Student: The target is a YbjN domain-containing protein from Acidimicrobiaceae: MSRSQLGDVVAAYLVNRPWGVQQVADATYAIEVHGEHGQWQSYLTVREDEQQVLVHAILPFRIPFDRRAEVALYLTRANYGLVIGNFEFDLDDGEVRFKTAIDVEGAALTEALVDHLVIAGAVTTDRYLPGIHAVVEGATAREAIAVVEGEQGQEL

The starting minibinder is: MSEFEREFREKYKKYKEENFEDLKKLLKRAFPGLTDEELVREIADDYFDFMFDAEFGVAKAKHDAEQ

In silico complex, binder last:
């Protein structure tokens, strides 16, 4: 069966971007992202029935159990004020991921909208990754967020 | 255009100018196949424009609520 309307837009988008993509499921593509502060896989998922596109940047490590509470506080601080996307944290297994998503019910998906999800996800994940590492290594969430958000040229 | 919007646009323009080359460097690192310099510039420019709309919307809503 041919791809659906959202699936066709996403497929065209991926042809037009040099992202080094691998299709890993019927409606899911993996993109390896090499940020300044780490590498991860971003998963682009088309939910055709729901008219949604999601991008999950999934960190390639699990937060140690004894640091999960403080990382949760760090991610809560990071999330406050984000305009596009949010961090999600599975407290049971230690997985951290950043989600950008769009619901286009009643409208049309464009390649630009898909690009925004991918790029915002990559930039934001990379920006906050050093703070996650710092908290895992013993910093408080308050200390880590101050460093990350106080870096030159990153505030309005 | 209101004074608030004009001031925000000036601040954002400076912010974009100060961070444009860093964003291009990040994009080329993050996506190694992205070797076309014109495409890198276009993606970076679009990102800042997209983020302006989002950031201004939040800032305007907060400003109006304080009035």
């Amino acid at each position: 069966m041919s791809r659906s309307q959202l699936g066709d837009v996403v497929a065209a988008y991926l042809v037009n971007r040099p992202w080094g993509v691998q299709q890993v499921a019927d409606a899911t593509y993996a993109i390896e992202v090499h940020g300044e502060h780490g590498q991860w896989q971003s998963y682009l998922t088309v939910r055709e029935d729901e008219q949604q596109v999601l991008v999950h940047a999934i960190l390639p490590f699990r937060i140690p159990f004894d640091r999960r509470a403080e990382v949760a506080l760090y991610l809560t601080r990071a999330n406050y004020g984000l305009v596009i996307g949010n961090f999600e944290f599975d407290l049971d297994d230690g997985e951290v991921r950043f989600k950008t998503a769009i619901d286009v019910e009643g409208a049309a998906l464009t390649e630009a909208l898909v690009d925004h999800l991918v790029i915002a996800g990559a930039v934001t994940t990379d920006r906050y990754l050093p703070g996650i590492h710092a908290v895992v290594e013993g910093a408080t969430a308050r200390e880590a967020i101050a460093v990350v958000e106080g870096e030159q040229g990153q505030e309005l | 255009m209101s004074e608030f919007e004009r001031e925000f646009r000036e601040k954002y323009k400076k912010y974009k100018e100060e961070n444009f080359e860093d964003l291009k460097k990040l994009l080329k690192r993050a996506f190694p196949g992205l070797t076309d310099e014109e495409l890198v510039r276009e993606i970076a420019d679009d990102y800042f424009d997209f983020m302006f709309d989002a950031e201004f919307g939040v800032a305007k809503a907060k400003h109006d609520a304080e009035q």

Where do they meet?

Tutor: Binder helix 1 and the following loop lie against the target's Trp19, its strand around His34, and its helix bearing Ile119 and Val123. Binder helix 2 runs from target Arg17 past His116 to Val83 and Ile84. All structures and binding effects here are computed, so they are plausible guesses rather than measurements.

Student: What does p.Arg29Phe + p.Met51Val do to the binder? Arg29 hydrogen-bonds to the backbone of target Gly35 and lies against Glu36, while Met51 grazes target Ile84.

Tutor: Predicted binding is greatly reduced, and no reliable pose emerges. Phenylalanine offers neither arginine's hydrogen bond nor its positive charge, though either swap could be responsible.

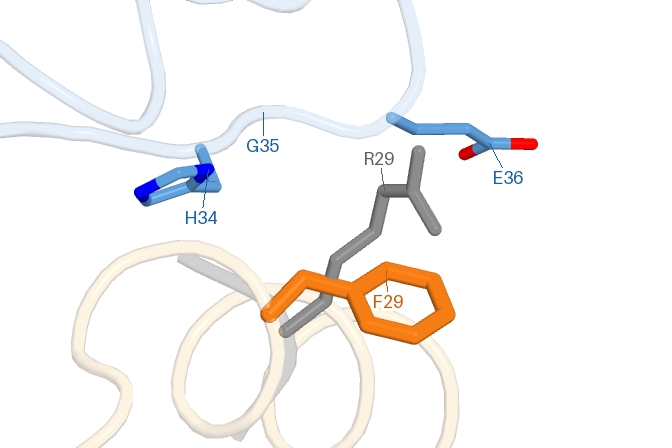
Binder swap p.Arg29Phe near target His34, Gly35 and Glu36, with the old side chain gray, the new one orange and target residues blue. Here and below, any dashes link polar atoms that lie close in one sampled model; the text follows the consensus of the predictions, so the two can differ.

Student: And p.Leu27Tyr + p.Ala30Glu? Leu27 rests on target Ile119, and Ala30 shares a backbone hydrogen bond with target His34.

Tutor: The calculation strongly disfavors it and cannot place the binder with confidence. Tyrosine may be too bulky, or glutamate unwelcome near target Val33.

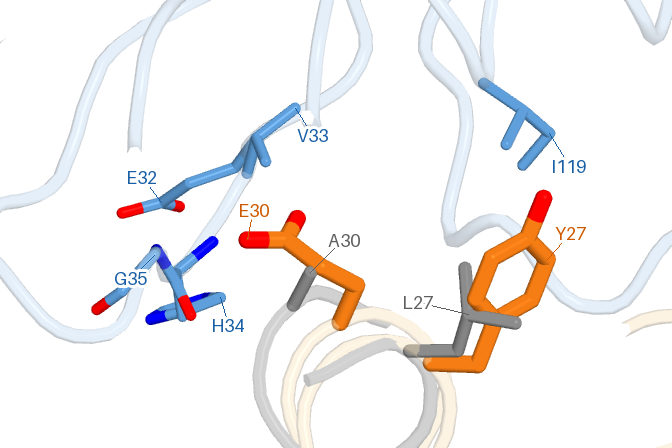
Binder swaps p.Leu27Tyr + p.Ala30Glu, overlaid on the parent's pose, near target Val33, His34 and Ile119.

Student: What about p.Arg29Glu + p.Asp46Glu? Arg29 meets target Gly35 and Glu36; Asp46 hydrogen-bonds to target His116, close to the like-charged Asp115.

Tutor: It scores far below the parent sequence, with no dependable pose. Glu29 would plausibly repel target Glu36, and the longer Glu46 might disturb the histidine bond.

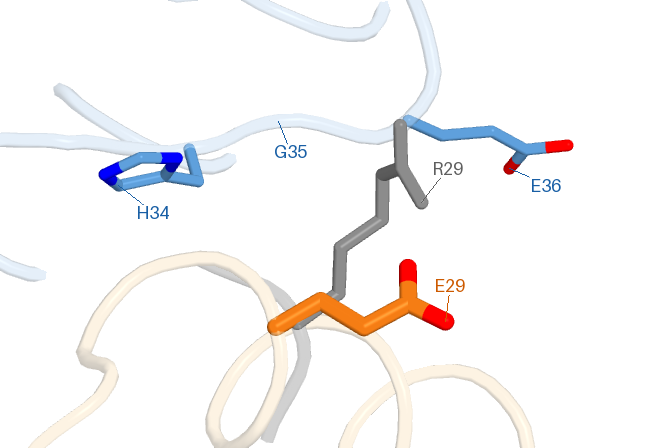
Binder swap p.Arg29Glu near target Gly35 and Glu36.

Student: How does p.Asn19Arg + p.Ile43Thr fare? Asn19 has no steady partner, and Ile43 sits against target Arg17 and Ile119.

Tutor: Predicted binding is reduced. Arg19 hydrogen-bonds to the backbone of target Gln152, but Thr43 keeps only Ile119. The lost nonpolar packing may outweigh the new bond.

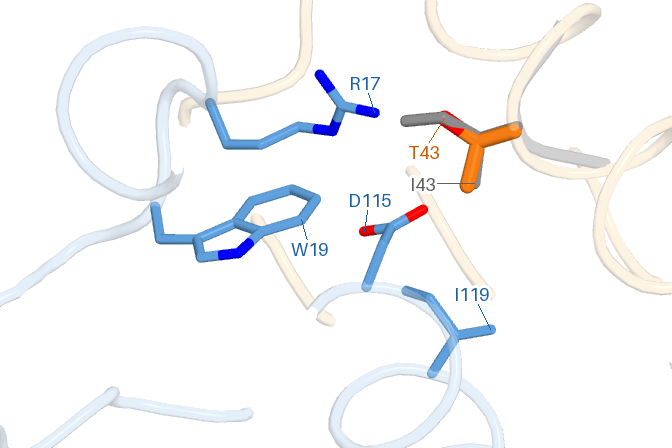
Binder swap p.Ile43Thr near target Arg17 and Ile119.

Student: Take p.Arg29Leu + p.Leu39Phe. Arg29 bonds to target Gly35, and Leu39 brushes target Arg17 and Pro18.

Tutor: This variant is heavily disfavored by the calculation, and its placement is uncertain. Aromatic, acidic and aliphatic replacements all fare badly at 29, suggesting that arginine matters, although each comes with another swap.

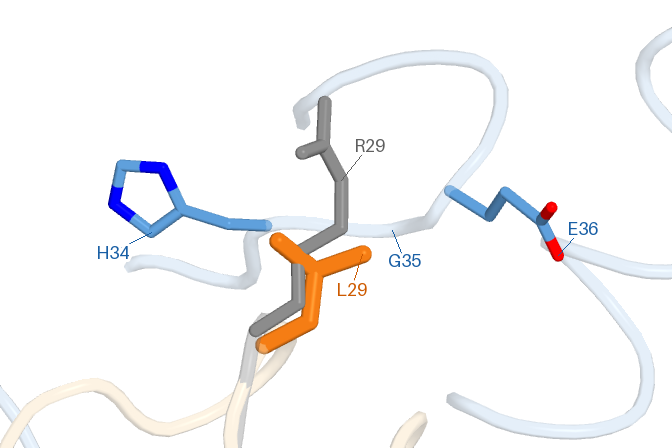
Binder swap p.Arg29Leu near target Gly35 and Glu36.

Student: And p.Lys11Asp + p.Leu27Phe? Lys11 makes no lasting target contact, while Leu27 touches target Ile119.

Tutor: Predicted binding drops sharply, with no trustworthy pose. As with tyrosine, a ring may not fit at 27. Aspartate could also weaken helix 1.

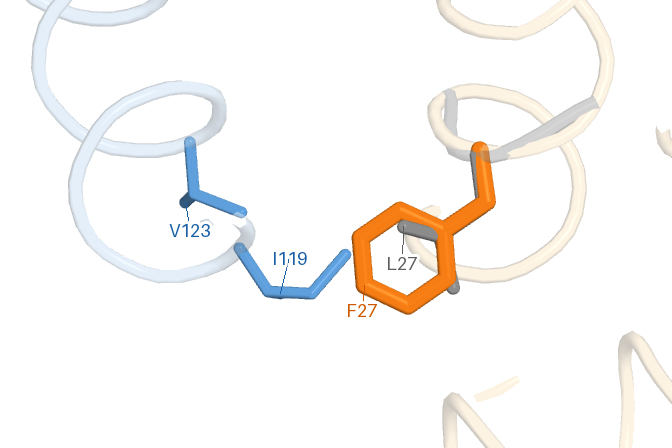
Binder swap p.Leu27Phe near target Ile119 and Val123.

Student: What of p.Tyr15Phe + p.Asn19His? Tyr15 leans on the target's terminal Leu156, and Asn19 has no regular partner.

Tutor: It scores below the parent sequence. Phe15 keeps Leu156, His19 finds no partner, and binder Arg29 adds packing against target Gly35. These contacts don't explain the decline.

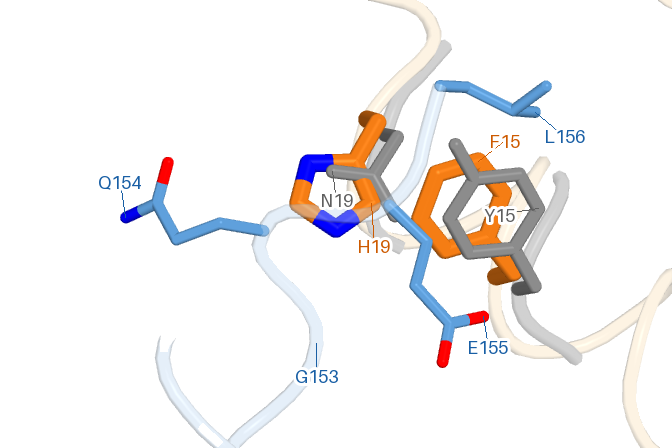
Binder swaps p.Tyr15Phe + p.Asn19His near target Gln154, Glu155 and Leu156.

Student: How about p.Phe50Asp + p.Glu55Met? Phe50 lies against target Ile84 and His116, and Glu55 against target Leu156.

Tutor: Predicted binding is much reduced, and the pose is unresolved. The likelier cause is Asp50, a small charged group where a ring covered nonpolar surface.

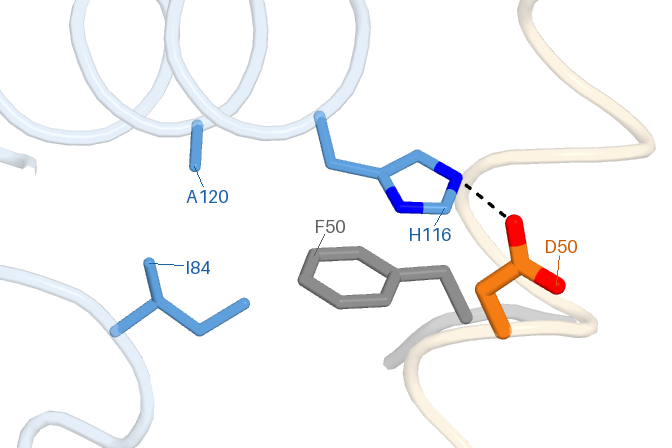
Binder swap p.Phe50Asp near target Ile84, His116 and Ala120.

Student: And p.Ala30Leu + p.Leu39Gln? Ala30 has its backbone bond to target His34, and Leu39 skims target Arg17 and Pro18.

Tutor: The calculation favors it, and it becomes the parent sequence. Leu30 keeps that bond and reaches target Val33, Ala122, Val123 and Asp126, apparently filling a largely nonpolar pocket. Gln39 hydrogen-bonds to the backbone of target Asn16. Either gain may offset the losses: binder Leu26 leaves target Asp126, and binder Leu27 and Phe31 leave target Ile119.

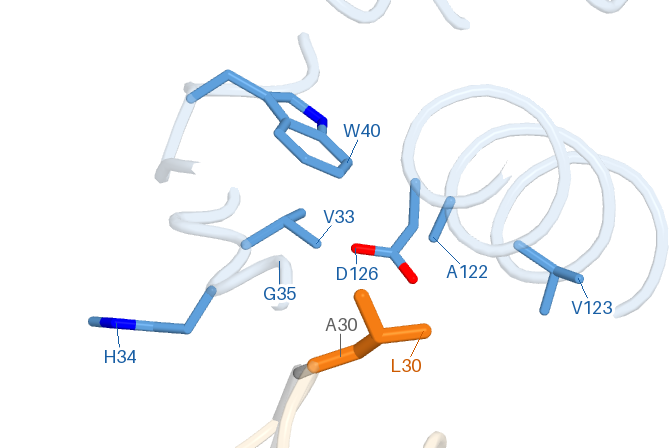
Binder swap p.Ala30Leu near target Val33, Ala122, Val123 and Asp126.

Student: What does p.Leu30Met + p.Glu55Thr do? Leu30 occupies that pocket, and Glu55 now only grazes target Leu156.

Tutor: Predicted binding is essentially unchanged, so the parent sequence stays. Met30 keeps target Val33, Ala122 and the His34 bond but loses Val123 and Asp126, while Thr55 brushes target Val83 and Leu156. Neighboring contacts shift both ways. The pocket seems to tolerate another long nonpolar side chain.

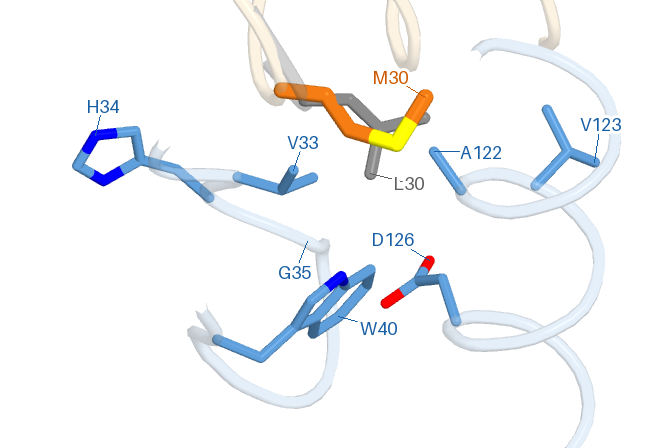
Binder swap p.Leu30Met near target Val33, His34 and Ala122.

Student: Consider p.Pro32Phe + p.Glu55Arg. Pro32 rests against target His34, and Glu55 lightly touches target Leu156.

Tutor: It scores far below the parent sequence. Both new residues keep the old partners, so the contacts offer little explanation. Perhaps the binder's loop needs proline's rigidity.

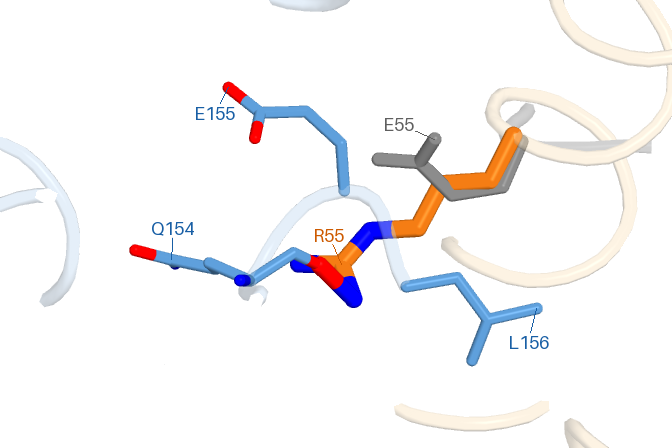
Binder swap p.Glu55Arg near target Glu155 and Leu156.

Student: And p.Leu30Val + p.Ile43Arg? Leu30 spans target Val33 to Val123, and Ile43 lies along target Arg17.

Tutor: The calculation strongly disfavors it and yields no convincing pose. Valine is shorter and suits helices less well, while Arg43 would bring a positive charge beside target Arg17. Either could be costly.

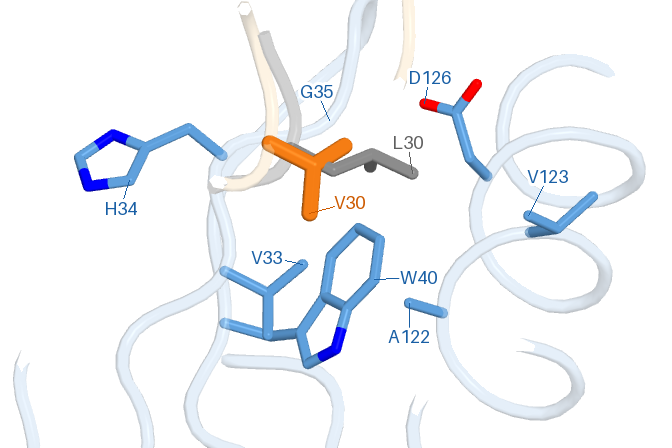
Binder swap p.Leu30Val, overlaid on the parent's pose, near target Val33, Ala122 and Val123.

Student: How does p.Glu55His + p.Lys62Glu fare? Glu55 just reaches target Leu156, and Lys62 has no steady target contact.

Tutor: Predicted binding is improved, making this the parent sequence. His55 settles against Leu156, perhaps because its ring offers a broader face. Glu62 has no steady partner but could contribute through charge.

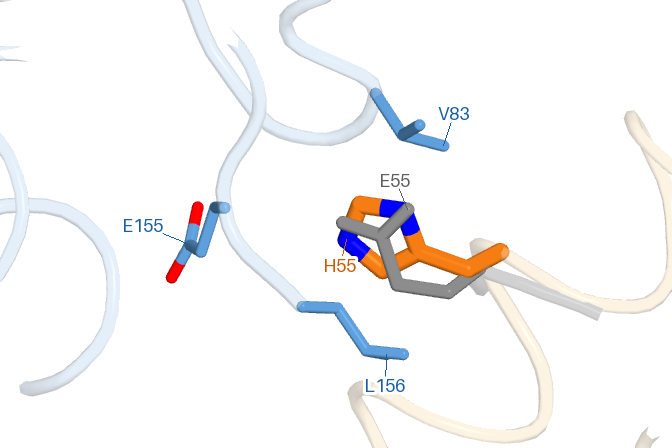
Binder swap p.Glu55His near target Val83 and Leu156.

Student: What about p.Tyr12Leu + p.Ile43Met? Tyr12 touches target Leu156, and Ile43 touches target Arg17.

Tutor: Predicted binding falls steeply. Leu12 loses its contact, and Met43 trades Arg17 for target Trp19 and Ile119. Despite some added packing elsewhere, binder Ala54 leaves target Val83. Every variant replacing Ile43 scores lower, hinting that its shape matters, though none isolates it.

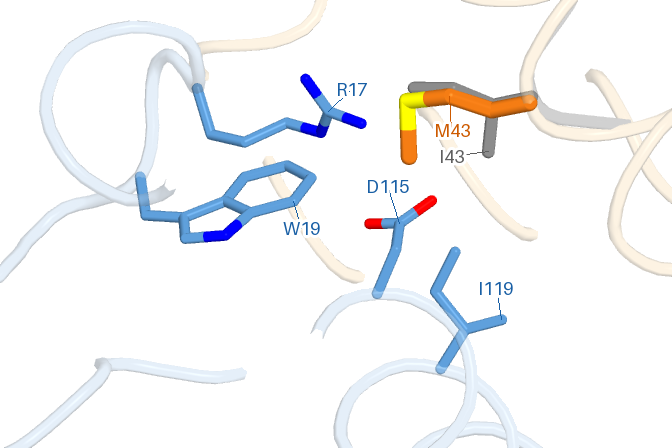
Binder swap p.Ile43Met near target Arg17, Trp19 and Ile119.

Student: And p.Lys28Gln + p.Gly57Ala, where neither old residue steadily touches the target?

Tutor: It scores about level with the parent sequence, which is retained. Neither new residue finds a partner. Binder Tyr15 gains target Gln154 while binder Tyr47 loses target Val123, possibly an even trade.

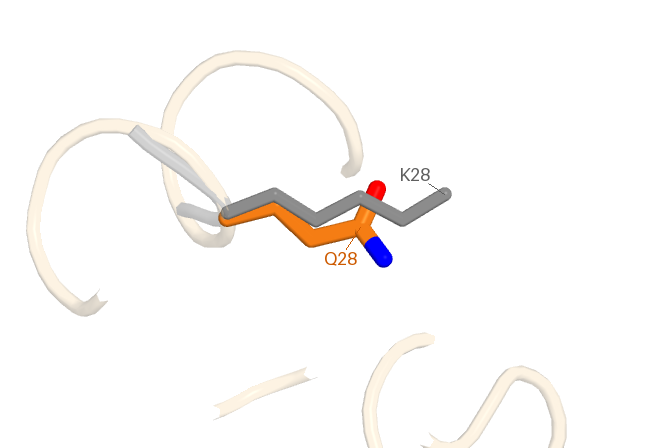
Binder swap p.Lys28Gln, with no target residue close enough to draw.

Student: What of p.Val40Ala + p.Phe52Glu? These positions also lack lasting target contacts.

Tutor: This variant is favored by the calculation and becomes the parent sequence. Neither new residue contacts the target steadily, but binder Phe31 gains target Ile31 and binder Gln39 gains target Pro18, while binder Tyr12 loses target Leu156. The effect is presumably indirect, perhaps through how the helices settle.

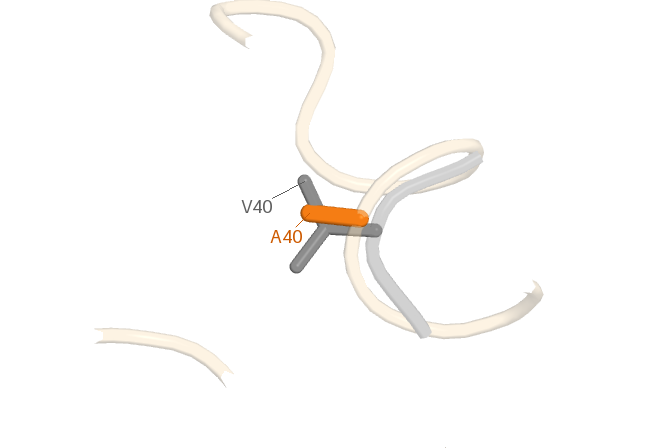
Binder swap p.Val40Ala, with no target residue close enough to draw.

Student: Which design is best overall?

Tutor: That one, carrying p.Ala30Leu + p.Leu39Gln + p.Val40Ala + p.Phe52Glu + p.Glu55His + p.Lys62Glu. It scores far above the start, with a confidently predicted interface. Its sequence is: MSEFEREFREKYKKYKEENFEDLKKLLKRLFPGLTDEEQAREIADDYFDFMEDAHFGVAKAEHDAEQ

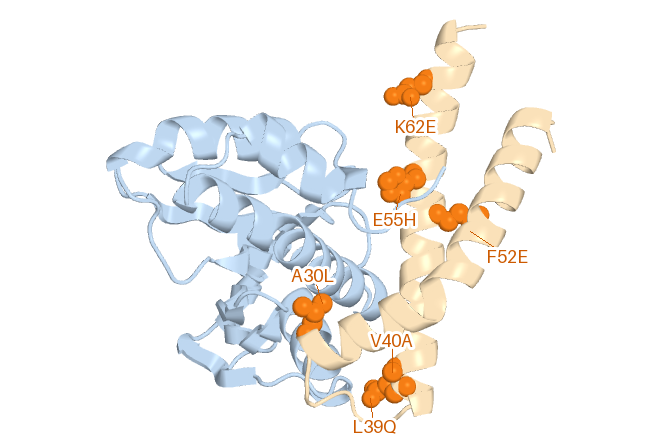
The whole final complex, target pale blue and binder pale orange, with side chains that differ from the start as orange spheres.

Student: So what does this target want from a binder?

Tutor: The predictions favor nonpolar packing edged by polar contacts. Binder position 30 suits leucine or methionine, reaching target Val33 and Ala122 while its backbone bonds to His34. Binder Phe31 covers target Trp19, Ile31 and Val118, and binder Pro32 meets target His34. On helix 2, the favored design keeps Ile43 against target Arg17, Tyr47 on target Ile119, Ala120 and Val123, and Phe50 on target Ile84 and His116. Its His55 ends up against target Val83.

Among polar contacts, binder Arg29 forms salt bridges with target Glu36 and Asp126 in the best model. Binder Gln39 bonds to the backbone of target Asn16, and binder Asp46 to target His116.

The predictions argue against replacing binder Arg29, Pro32 or Ile43, and against rings at 27, glutamate or valine at 30, and aspartate at 50. Because the swaps come in pairs, each of these preferences remains an inference.